Target, the ATP-dependent Clp protease adapter protein ClpS from Actinomycetes: MSESSMPSPAESPVEAPTSGWQTVVHNDPVNLMTYVQWVFESYFGMDPGTAFKKMMQVHHNGRAVVSAGQREQMEKDAQALHAYGLWATIEEEAR

Starting antibody Fv (heavy chain H:, light chain L:, each numbered sequentially): VH: QVQLVQSGAEVKKPGASVKVSCKAFGYTFTRSFIHWVRQAPGQGLEWVGWIRAAIGITNYAQKFQGRVTMTRDTSISTAYMELSRLRSDDTAVYYCARSIGPYDEMDIWGQGTMVTVSS VL: DIQMTQSPSSVSASVGDRVTIACRASESIYSLVNWYQQRPGKAPQLLIYAASKLHSGVPSRFSGSGSGTDFTLTINSLQPEDFATYYCQQSRRFPLTFGGGTKLEIK

Predicted structure:
Amino acid sequence: MSESSMPSPAESPVEAPTSGWQTVVHNDPVNLMTYVQWVFESYFGMDPGTAFKKMMQVHHNGRAVVSAGQREQMEKDAQALHAYGLWATIEEEAR
Amino acid sequence: QVQLVQSGAEVKKPGASVKVSCKAFGYTFTRSFIHWVRQAPGQGLEWVGWIRAAIGITNYAQKFQGRVTMTRDTSISTAYMELSRLRSDDTAVYYCARSIGPYDEMDIWGQGTMVTVSS
Amino acid sequence: DIQMTQSPSSVSASVGDRVTIACRASESIYSLVNWYQQRPGKAPQLLIYAASKLHSGVPSRFSGSGSGTDFTLTINSLQPEDFATYYCQQSRRFPLTFGGGTKLEIK
Repeated sequence: MSESSMPSPAESPVEAPTSGWQTVVHNDPVNLMTYVQWVFESYFGMDPGTAFKKMMQVHHNGRAVVSAGQREQMEKDAQALHAYGLWATIEEEAR
Repeated sequence: QVQLVQSGAEVKKPGASVKVSCKAFGYTFTRSFIHWVRQAPGQGLEWVGWIRAAIGITNYAQKFQGRVTMTRDTSISTAYMELSRLRSDDTAVYYCARSIGPYDEMDIWGQGTMVTVSS
Repeated sequence: DIQMTQSPSSVSASVGDRVTIACRASESIYSLVNWYQQRPGKAPQLLIYAASKLHSGVPSRFSGSGSGTDFTLTINSLQPEDFATYYCQQSRRFPLTFGGGTKLEIK
């Protein structure tokens, strides 16, 4: 895991026919709501409205799907989110 | 006892830089964001930016982008704000304040550092 | 940027009075507003967070209410130590912004 600089912006933020994997951000008590939203804007390039909705899902529902696609890319997204100090995992999409 | 203690007052000439320190006591420094907020004489409060103490990521208000640098040293639980290319309208009291809850509530403030910019 | 407008800019009141201070956001901020007290020559101190939650150690005569764009801070039975300037602050999005302040003076 690289920790010497901020992660690059996400390579594939757009939802398309997927290879069945997702990146999920989980709520944790040490992160500001504004910080979580800012990370979604900065890494995924989400517009402010989308980033706010996703952040509110994390805060209220305990989790939100933030990207979907091939496993390797979802692992990269989760690693980037960890570098921002967020709690993130990957999981297969439900059929 | 939880507190933030800031460095002493500074007098600077236009074009100089200033670096203000903010030392944390009585809590786990790396659990917090440290905000910097300034207040010009007789004026209200203006947010400058924050640093996430654990990992050093920063976010600055656009008007300070390019002139402000926020850093920290976790080994001595200290945050820093450096403001460069000072001008007279940067004269203000500069506060550090922590937040550890989800609402950006700044529950502990430093005592403030007066920075005066004059020729 | 979200503008926070406080009213009144100043108010004169007597010990024992009930005082209400208003804060209006330029767009909906849900309940994402914090309130601070600043005594002359001192740093601000947190009073209320998330519109209505009382910060630890703050006397119960302080209360906050509102949602959306309109918020109030109420001080019941004003005490001598309450003469200060009060600020609201939104935490909806960056940059964080404060209201212009309401100065509470002794009548």

All structures and binding outcomes described here were predicted by computation rather than measured.

## Step 1

H:N59P+L:R92W+L:F94L underperformed in silico, and the starting design remained the reference. Each new side chain kept its predecessor's target partners: W38 for H:P59, F52 for L:W92, and T34 and W38 for L:L94. Nearby, H:I57 gained target Y35, while H:W50 lost target W38. That lost aromatic packing may have mattered, but no swap was tested alone.

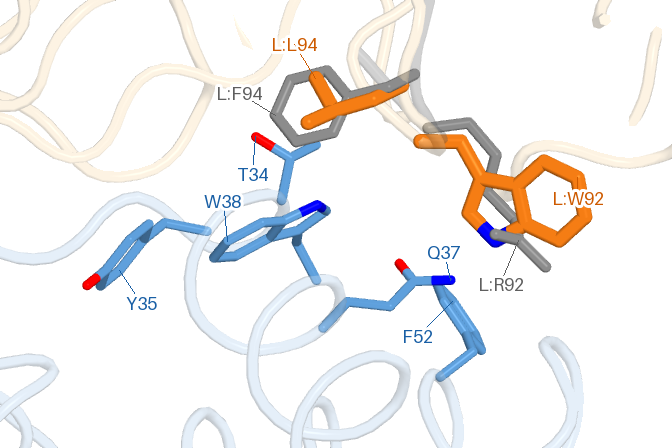
L:R92W+L:F94L beside target T34, Y35, Q37, W38 and F52, with old side chains gray, new ones orange and target residues blue. Dashes in these pictures mark polar contacts in a single prediction; the description keeps to bonds found in a majority of the models.

## Step 2

H:F33R+H:I100M+L:R92Y was predicted to be severely damaging. The variant could not be placed reliably on the target, so its contacts were unknown. In the reference, H:F33 of CDR-H1 lay against target L32 and Y35, and a charged arginine plausibly suited this largely nonpolar patch poorly.

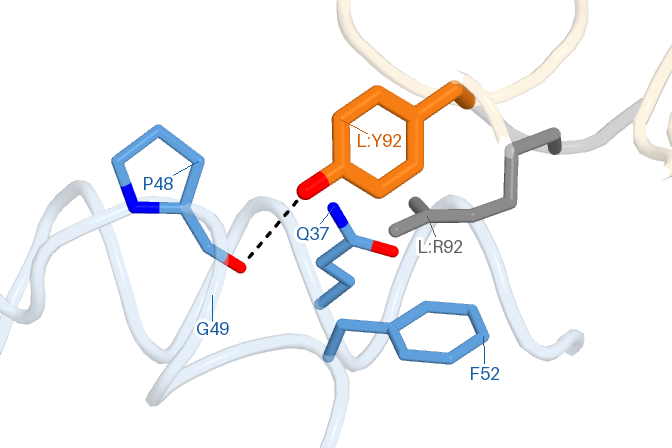
L:R92Y with target Q37, P48, G49 and F52.

## Step 3

H:P102W was predicted to be tolerated, without a gain, and was not kept. In CDR-H3, proline had packed against target M33 and shared a backbone hydrogen bond with it. Tryptophan preserved both interactions, reached target N31, L32, V36 and H59, and hydrogen-bonded to the last. The contacts did not explain why this wider footprint brought no benefit.

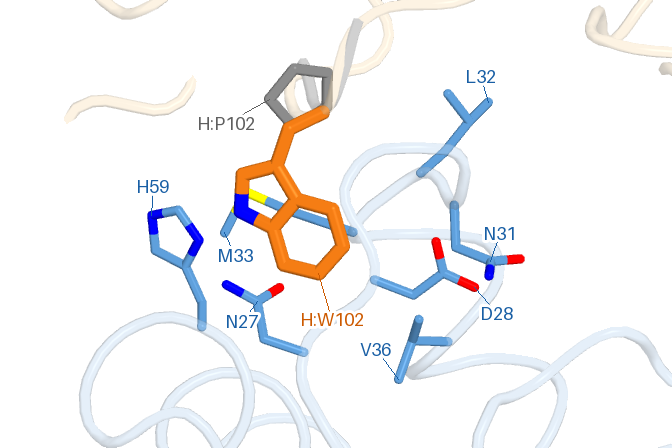
H:P102W with target N31, L32, M33, V36 and H59.

## Step 4

H:S99I was expected to enhance affinity and became the reference. The small, polar serine in CDR-H3 had only grazed target L32, whereas isoleucine packed against it. No other contact changed, so better coverage of this hydrophobic side chain was the likely cause.

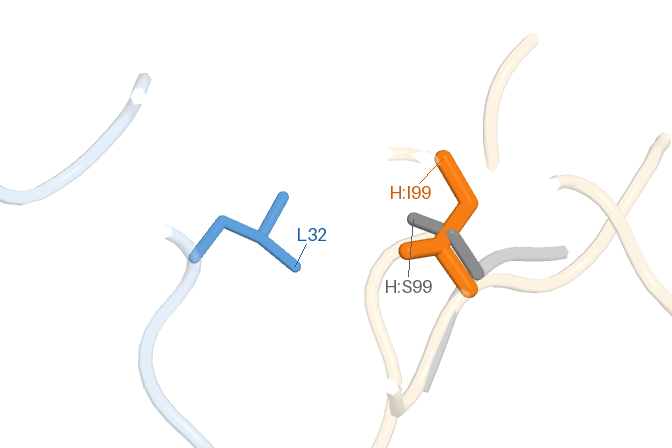
H:S99I with target L32.

## Step 5

H:I99S+H:P102Q+L:F94L outperformed the reference in silico and replaced it. H:Q102 retained the packing and backbone bond with target M33, met target P29, and hydrogen-bonded to target N27, H59 and the D28 backbone. H:Y103 also bonded to target H59.

Restoring serine gave up the packing from H:99 to target L32, and L:L94 kept target T34 but lost Y35 and W38. H:W50 exchanged target W38 for L32, and H:I57 gained target Y35. Glutamine's amide, both donor and acceptor, may have offset the losses, although its contribution was not isolated.

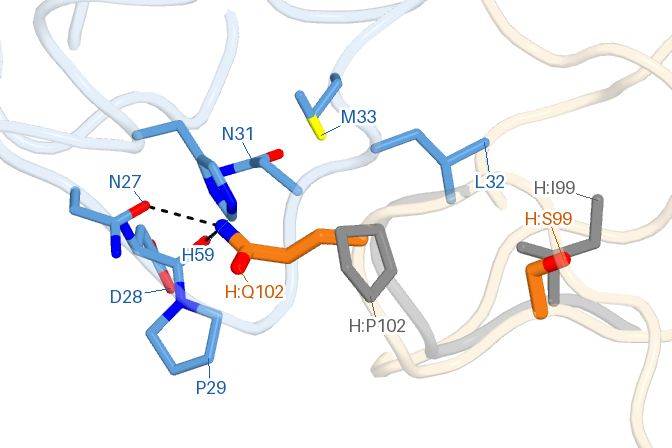
H:P102Q+H:I99S with target N27, D28, P29, L32, M33 and H59.

## Step 6

H:Q102M+H:D104Y+L:L32W was expected to reduce affinity sharply and was discarded. No dependable binding geometry emerged. Methionine could not reproduce glutamine's side-chain bonds, tyrosine replaced an aspartate bonded to target T34, and tryptophan enlarged a CDR-L1 residue that had lain against target M33 and F52. Lost polar interactions and crowding were both possible causes.

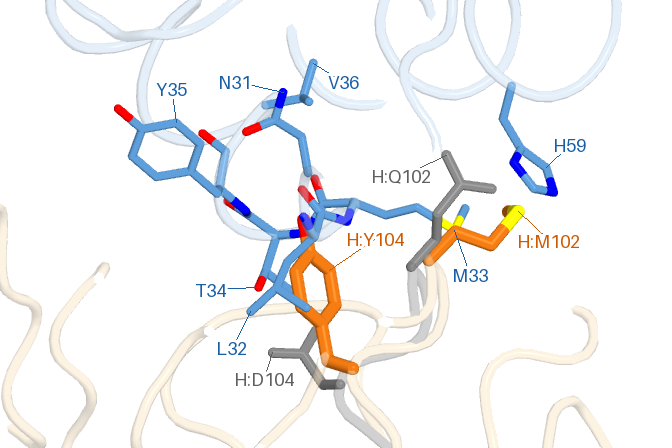
H:Q102M+H:D104Y, laid onto the earlier design's pose, with target N31, L32, M33, T34 and H59.

## Step 7

L:Y30F left predicted affinity essentially unchanged, and the reference kept its tyrosine. Either ring at this CDR-L1 position rested against target F52, suggesting that the hydroxyl group contributed little.

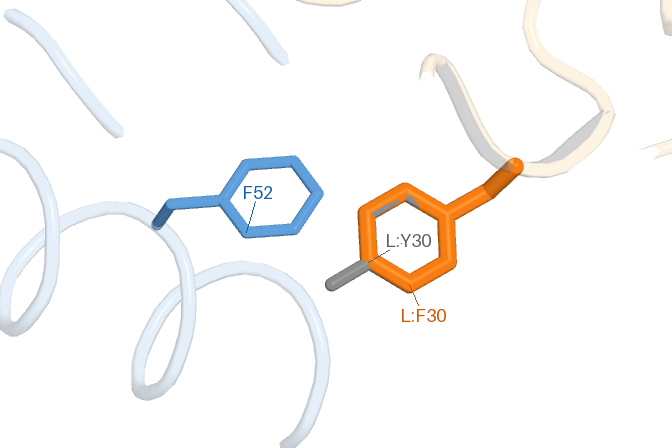
L:Y30F with target F52.

## Step 8

H:I55N+H:S99P+L:R92H was predicted to be advantageous, and all three swaps entered the reference. In CDR-H2, isoleucine had simply packed against target Y84, whereas asparagine hydrogen-bonded to that residue's backbone and to target Y35. H:P99 restored nonpolar contact with target L32, echoing step 4, and L:H92 stayed against target F52.

Elsewhere, H:R31 reached target V30, and both H:F33 and H:Q102 engaged target N31. H:R52 lost its bond to the target Y84 backbone and its packing against G85, while L:L32 left target M33. The new hydrogen bonds and renewed leucine coverage may both have helped, but their effects could not be separated.

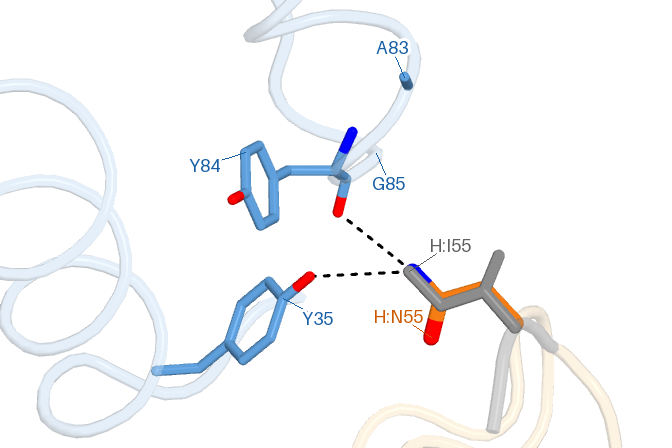
H:I55N with target Y35, A83, Y84 and G85.

## Step 9

H:W50I+L:H92P+L:L94N underperformed heavily in silico. The tryptophan in CDR-H2 had covered target L32 and Y35, but isoleucine only brushed the former. In CDR-L3, L:N94 gave up target T34 for glancing contacts with Q37, W38 and E41, while L:P92 still met target F52. New packing elsewhere, against target W38 and M56, apparently failed to compensate for the thinner hydrophobic core of the interface.

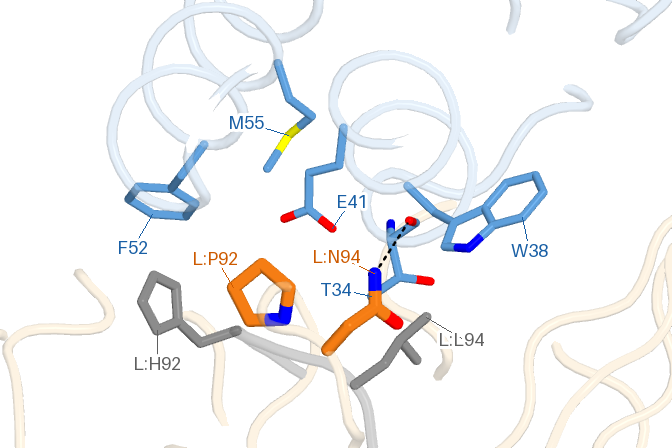
L:H92P+L:L94N with target T34, W38, E41, F52 and M55.

## Step 10

For H:T58A+H:P99S+H:Q102P, affinity was expected to fall steeply. The antibody adopted a different pose, with H:P102 against target M56 and H60 instead of glutamine's former partners. H:S99 no longer held target L32, and H:58 made no stable contact before or after. Changing both CDR-H3 contacts together may have unseated the loop, but the starting design had carried the same serine and proline, so context probably mattered.

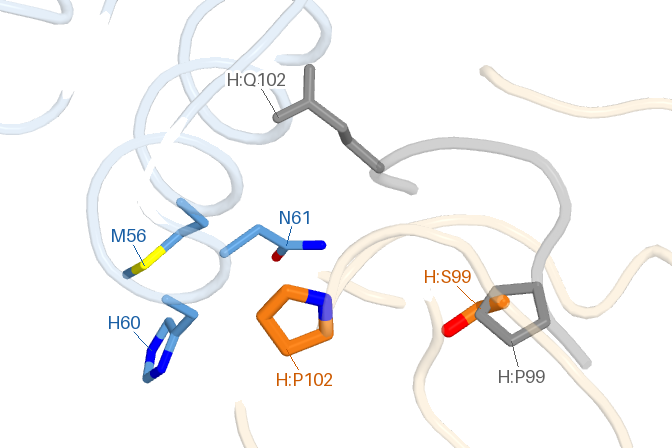
H:Q102P+H:P99S, with the old binder laid onto the new pose, beside target M56, H60 and N61.

## Step 11

H:I100Q+H:Q102F+L:R93S was predicted to be damaging. Phenylalanine kept the backbone bond to target M33 and packed against M33, M55 and H59, but lacked glutamine's other hydrogen bonds. H:Y103 and H:D104 also lost packing against target M33 and T34, respectively. Since H:100 and L:93 had little or no contact with the target, disturbance around H:102 seemed the likelier explanation.

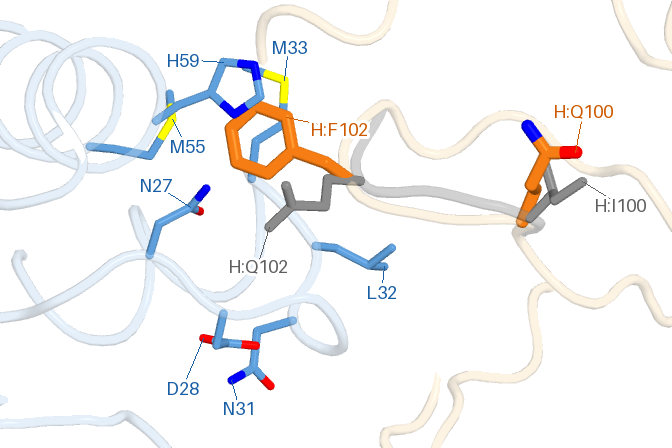
H:Q102F+H:I100Q with target N27, D28, N31, M33, M55 and H59.

## Step 12

H:F33W+H:D104N+L:S91H underperformed the reference by a wide margin in silico. H:W33 kept phenylalanine's partners and added target V30, which H:R31 lost. H:N104 still hydrogen-bonded to target T34 but no longer packed against it, and L:91 only skimmed that threonine in either form. H:Q102 lost packing against target M33. These modest shifts did not explain so large a decline.

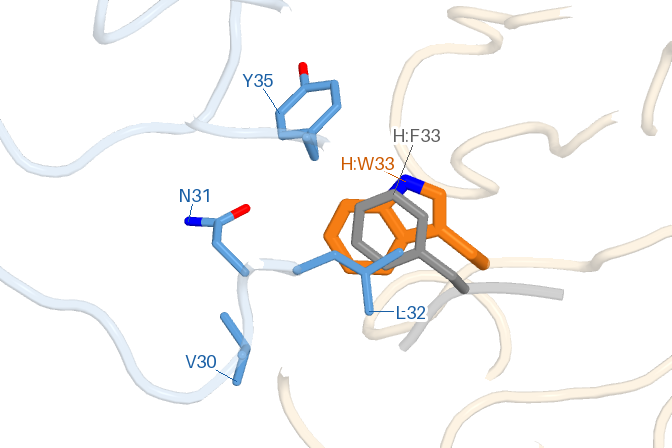
H:F33W with target V30, N31, L32 and Y35.

## Step 13

H:Q102P+L:K53N+L:R93S was predicted to be tolerated, roughly matching the reference without replacing it. Proline retained only the packing and backbone bond with target M33, and neither new light-chain residue made a lasting target contact. Glutamine's hydrogen-bond network therefore appeared dispensable in this setting, which argued against blaming H:Q102P alone for step 10.

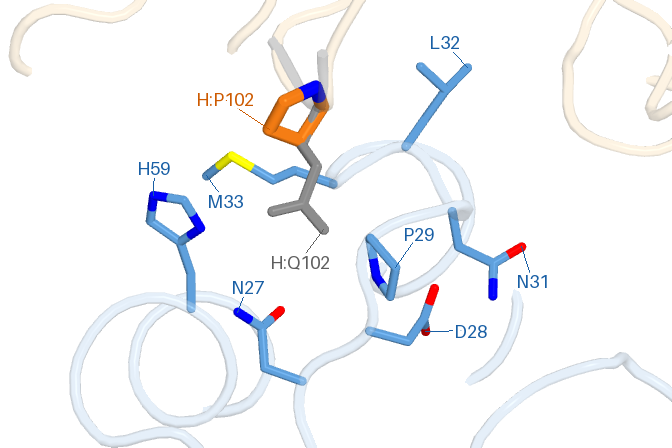
H:Q102P with target N27, D28, P29, N31, M33 and H59.

## Step 14

H:Y103E+L:R93S+L:L94H was expected to reduce affinity greatly. The CDR-H3 tyrosine had packed against target M33 and H59 and hydrogen-bonded to the latter, whereas glutamate touched only the methionine. H:Q102 also lost its bond to target H59 and its packing against M33, although L:H94 added a bond to target T34. Replacing the aromatic ring with a shorter, charged side chain was a plausible but unisolated cause.

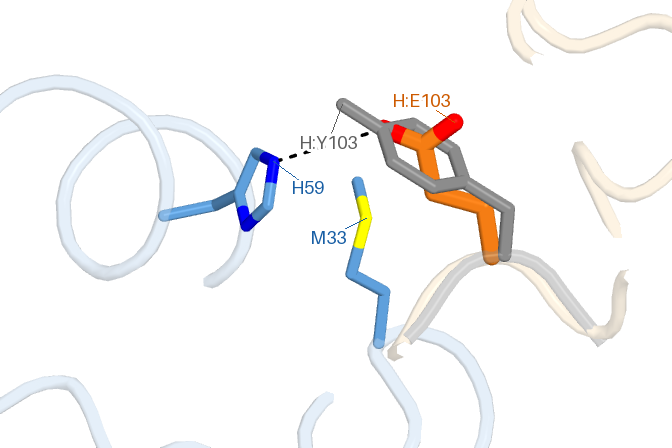
H:Y103E with target M33 and H59.

## Step 15

H:F33M+H:H35L+H:D104R was predicted to be highly damaging, and no trustworthy complex was obtained. In the reference, H:F33 had covered target N31, L32 and Y35, H:H35 had lightly touched target L32, and H:D104 had bonded to target T34. Losing the ring while introducing a long, oppositely charged residue at H:104 may have disrupted this central patch.

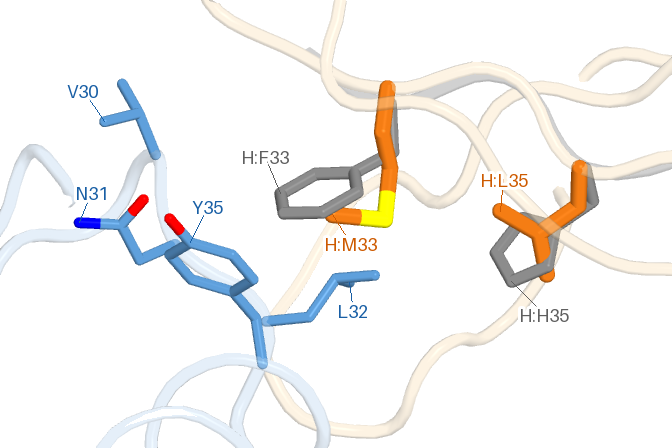
H:F33M+H:H35L, laid onto the earlier design's pose, with target V30, N31, L32 and Y35.

## Final design and target preferences

The best design was the reference set in step 8, which far outperformed the start in silico and had a confidently predicted interface. It differed from the start by H:I55N+H:S99P+H:P102Q+L:R92H+L:F94L.

Final sequence: VH: QVQLVQSGAEVKKPGASVKVSCKAFGYTFTRSFIHWVRQAPGQGLEWVGWIRAANGITNYAQKFQGRVTMTRDTSISTAYMELSRLRSDDTAVYYCARPIGQYDEMDIWGQGTMVTVSS VL: DIQMTQSPSSVSASVGDRVTIACRASESIYSLVNWYQQRPGKAPQLLIYAASKLHSGVPSRFSGSGSGTDFTLTINSLQPEDFATYYCQQSHRLPLTFGGGTKLEIK

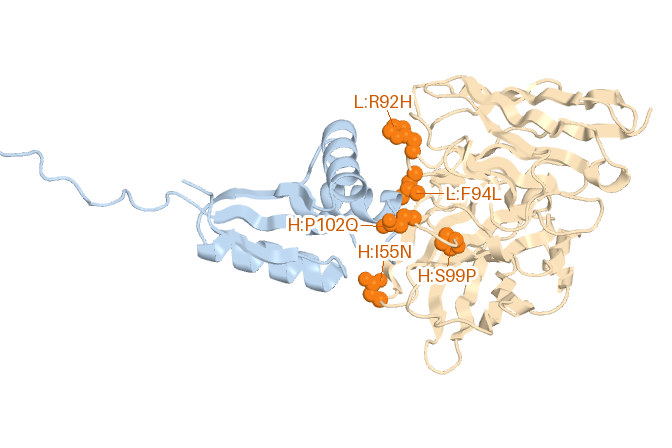
The whole final complex, with the target pale blue, the binder pale orange and side chains differing from the start as orange spheres.

The predictions favored nonpolar coverage of target L32 and Y35, with aromatic rings at H:33 and H:50 and isoleucine or proline at H:99. Only H:S99I was shown to help on its own. Around this core, the preferred design placed hydrogen-bonding side chains: H:R52 at target N31, H:N55 at target Y35 and the Y84 backbone, H:Y103 at target H59, and H:D104 at target T34. H:I57 added packing against target Y35, W38 and Y84, as did L:L94 against target T34.

At H:102, every reference kept a backbone bond to target M33. Glutamine added polar contacts, but proline or tryptophan served in some backgrounds. Target F52 was covered by L:Y30, L:L32 and L:H92, and phenylalanine did about as well at L:30.

The predictions disfavored combinations that replaced H:F33, H:W50, H:Y103 or H:D104, even conservatively, although none of these residues was changed alone. They also gave no reason to add bulk merely to touch more of the target.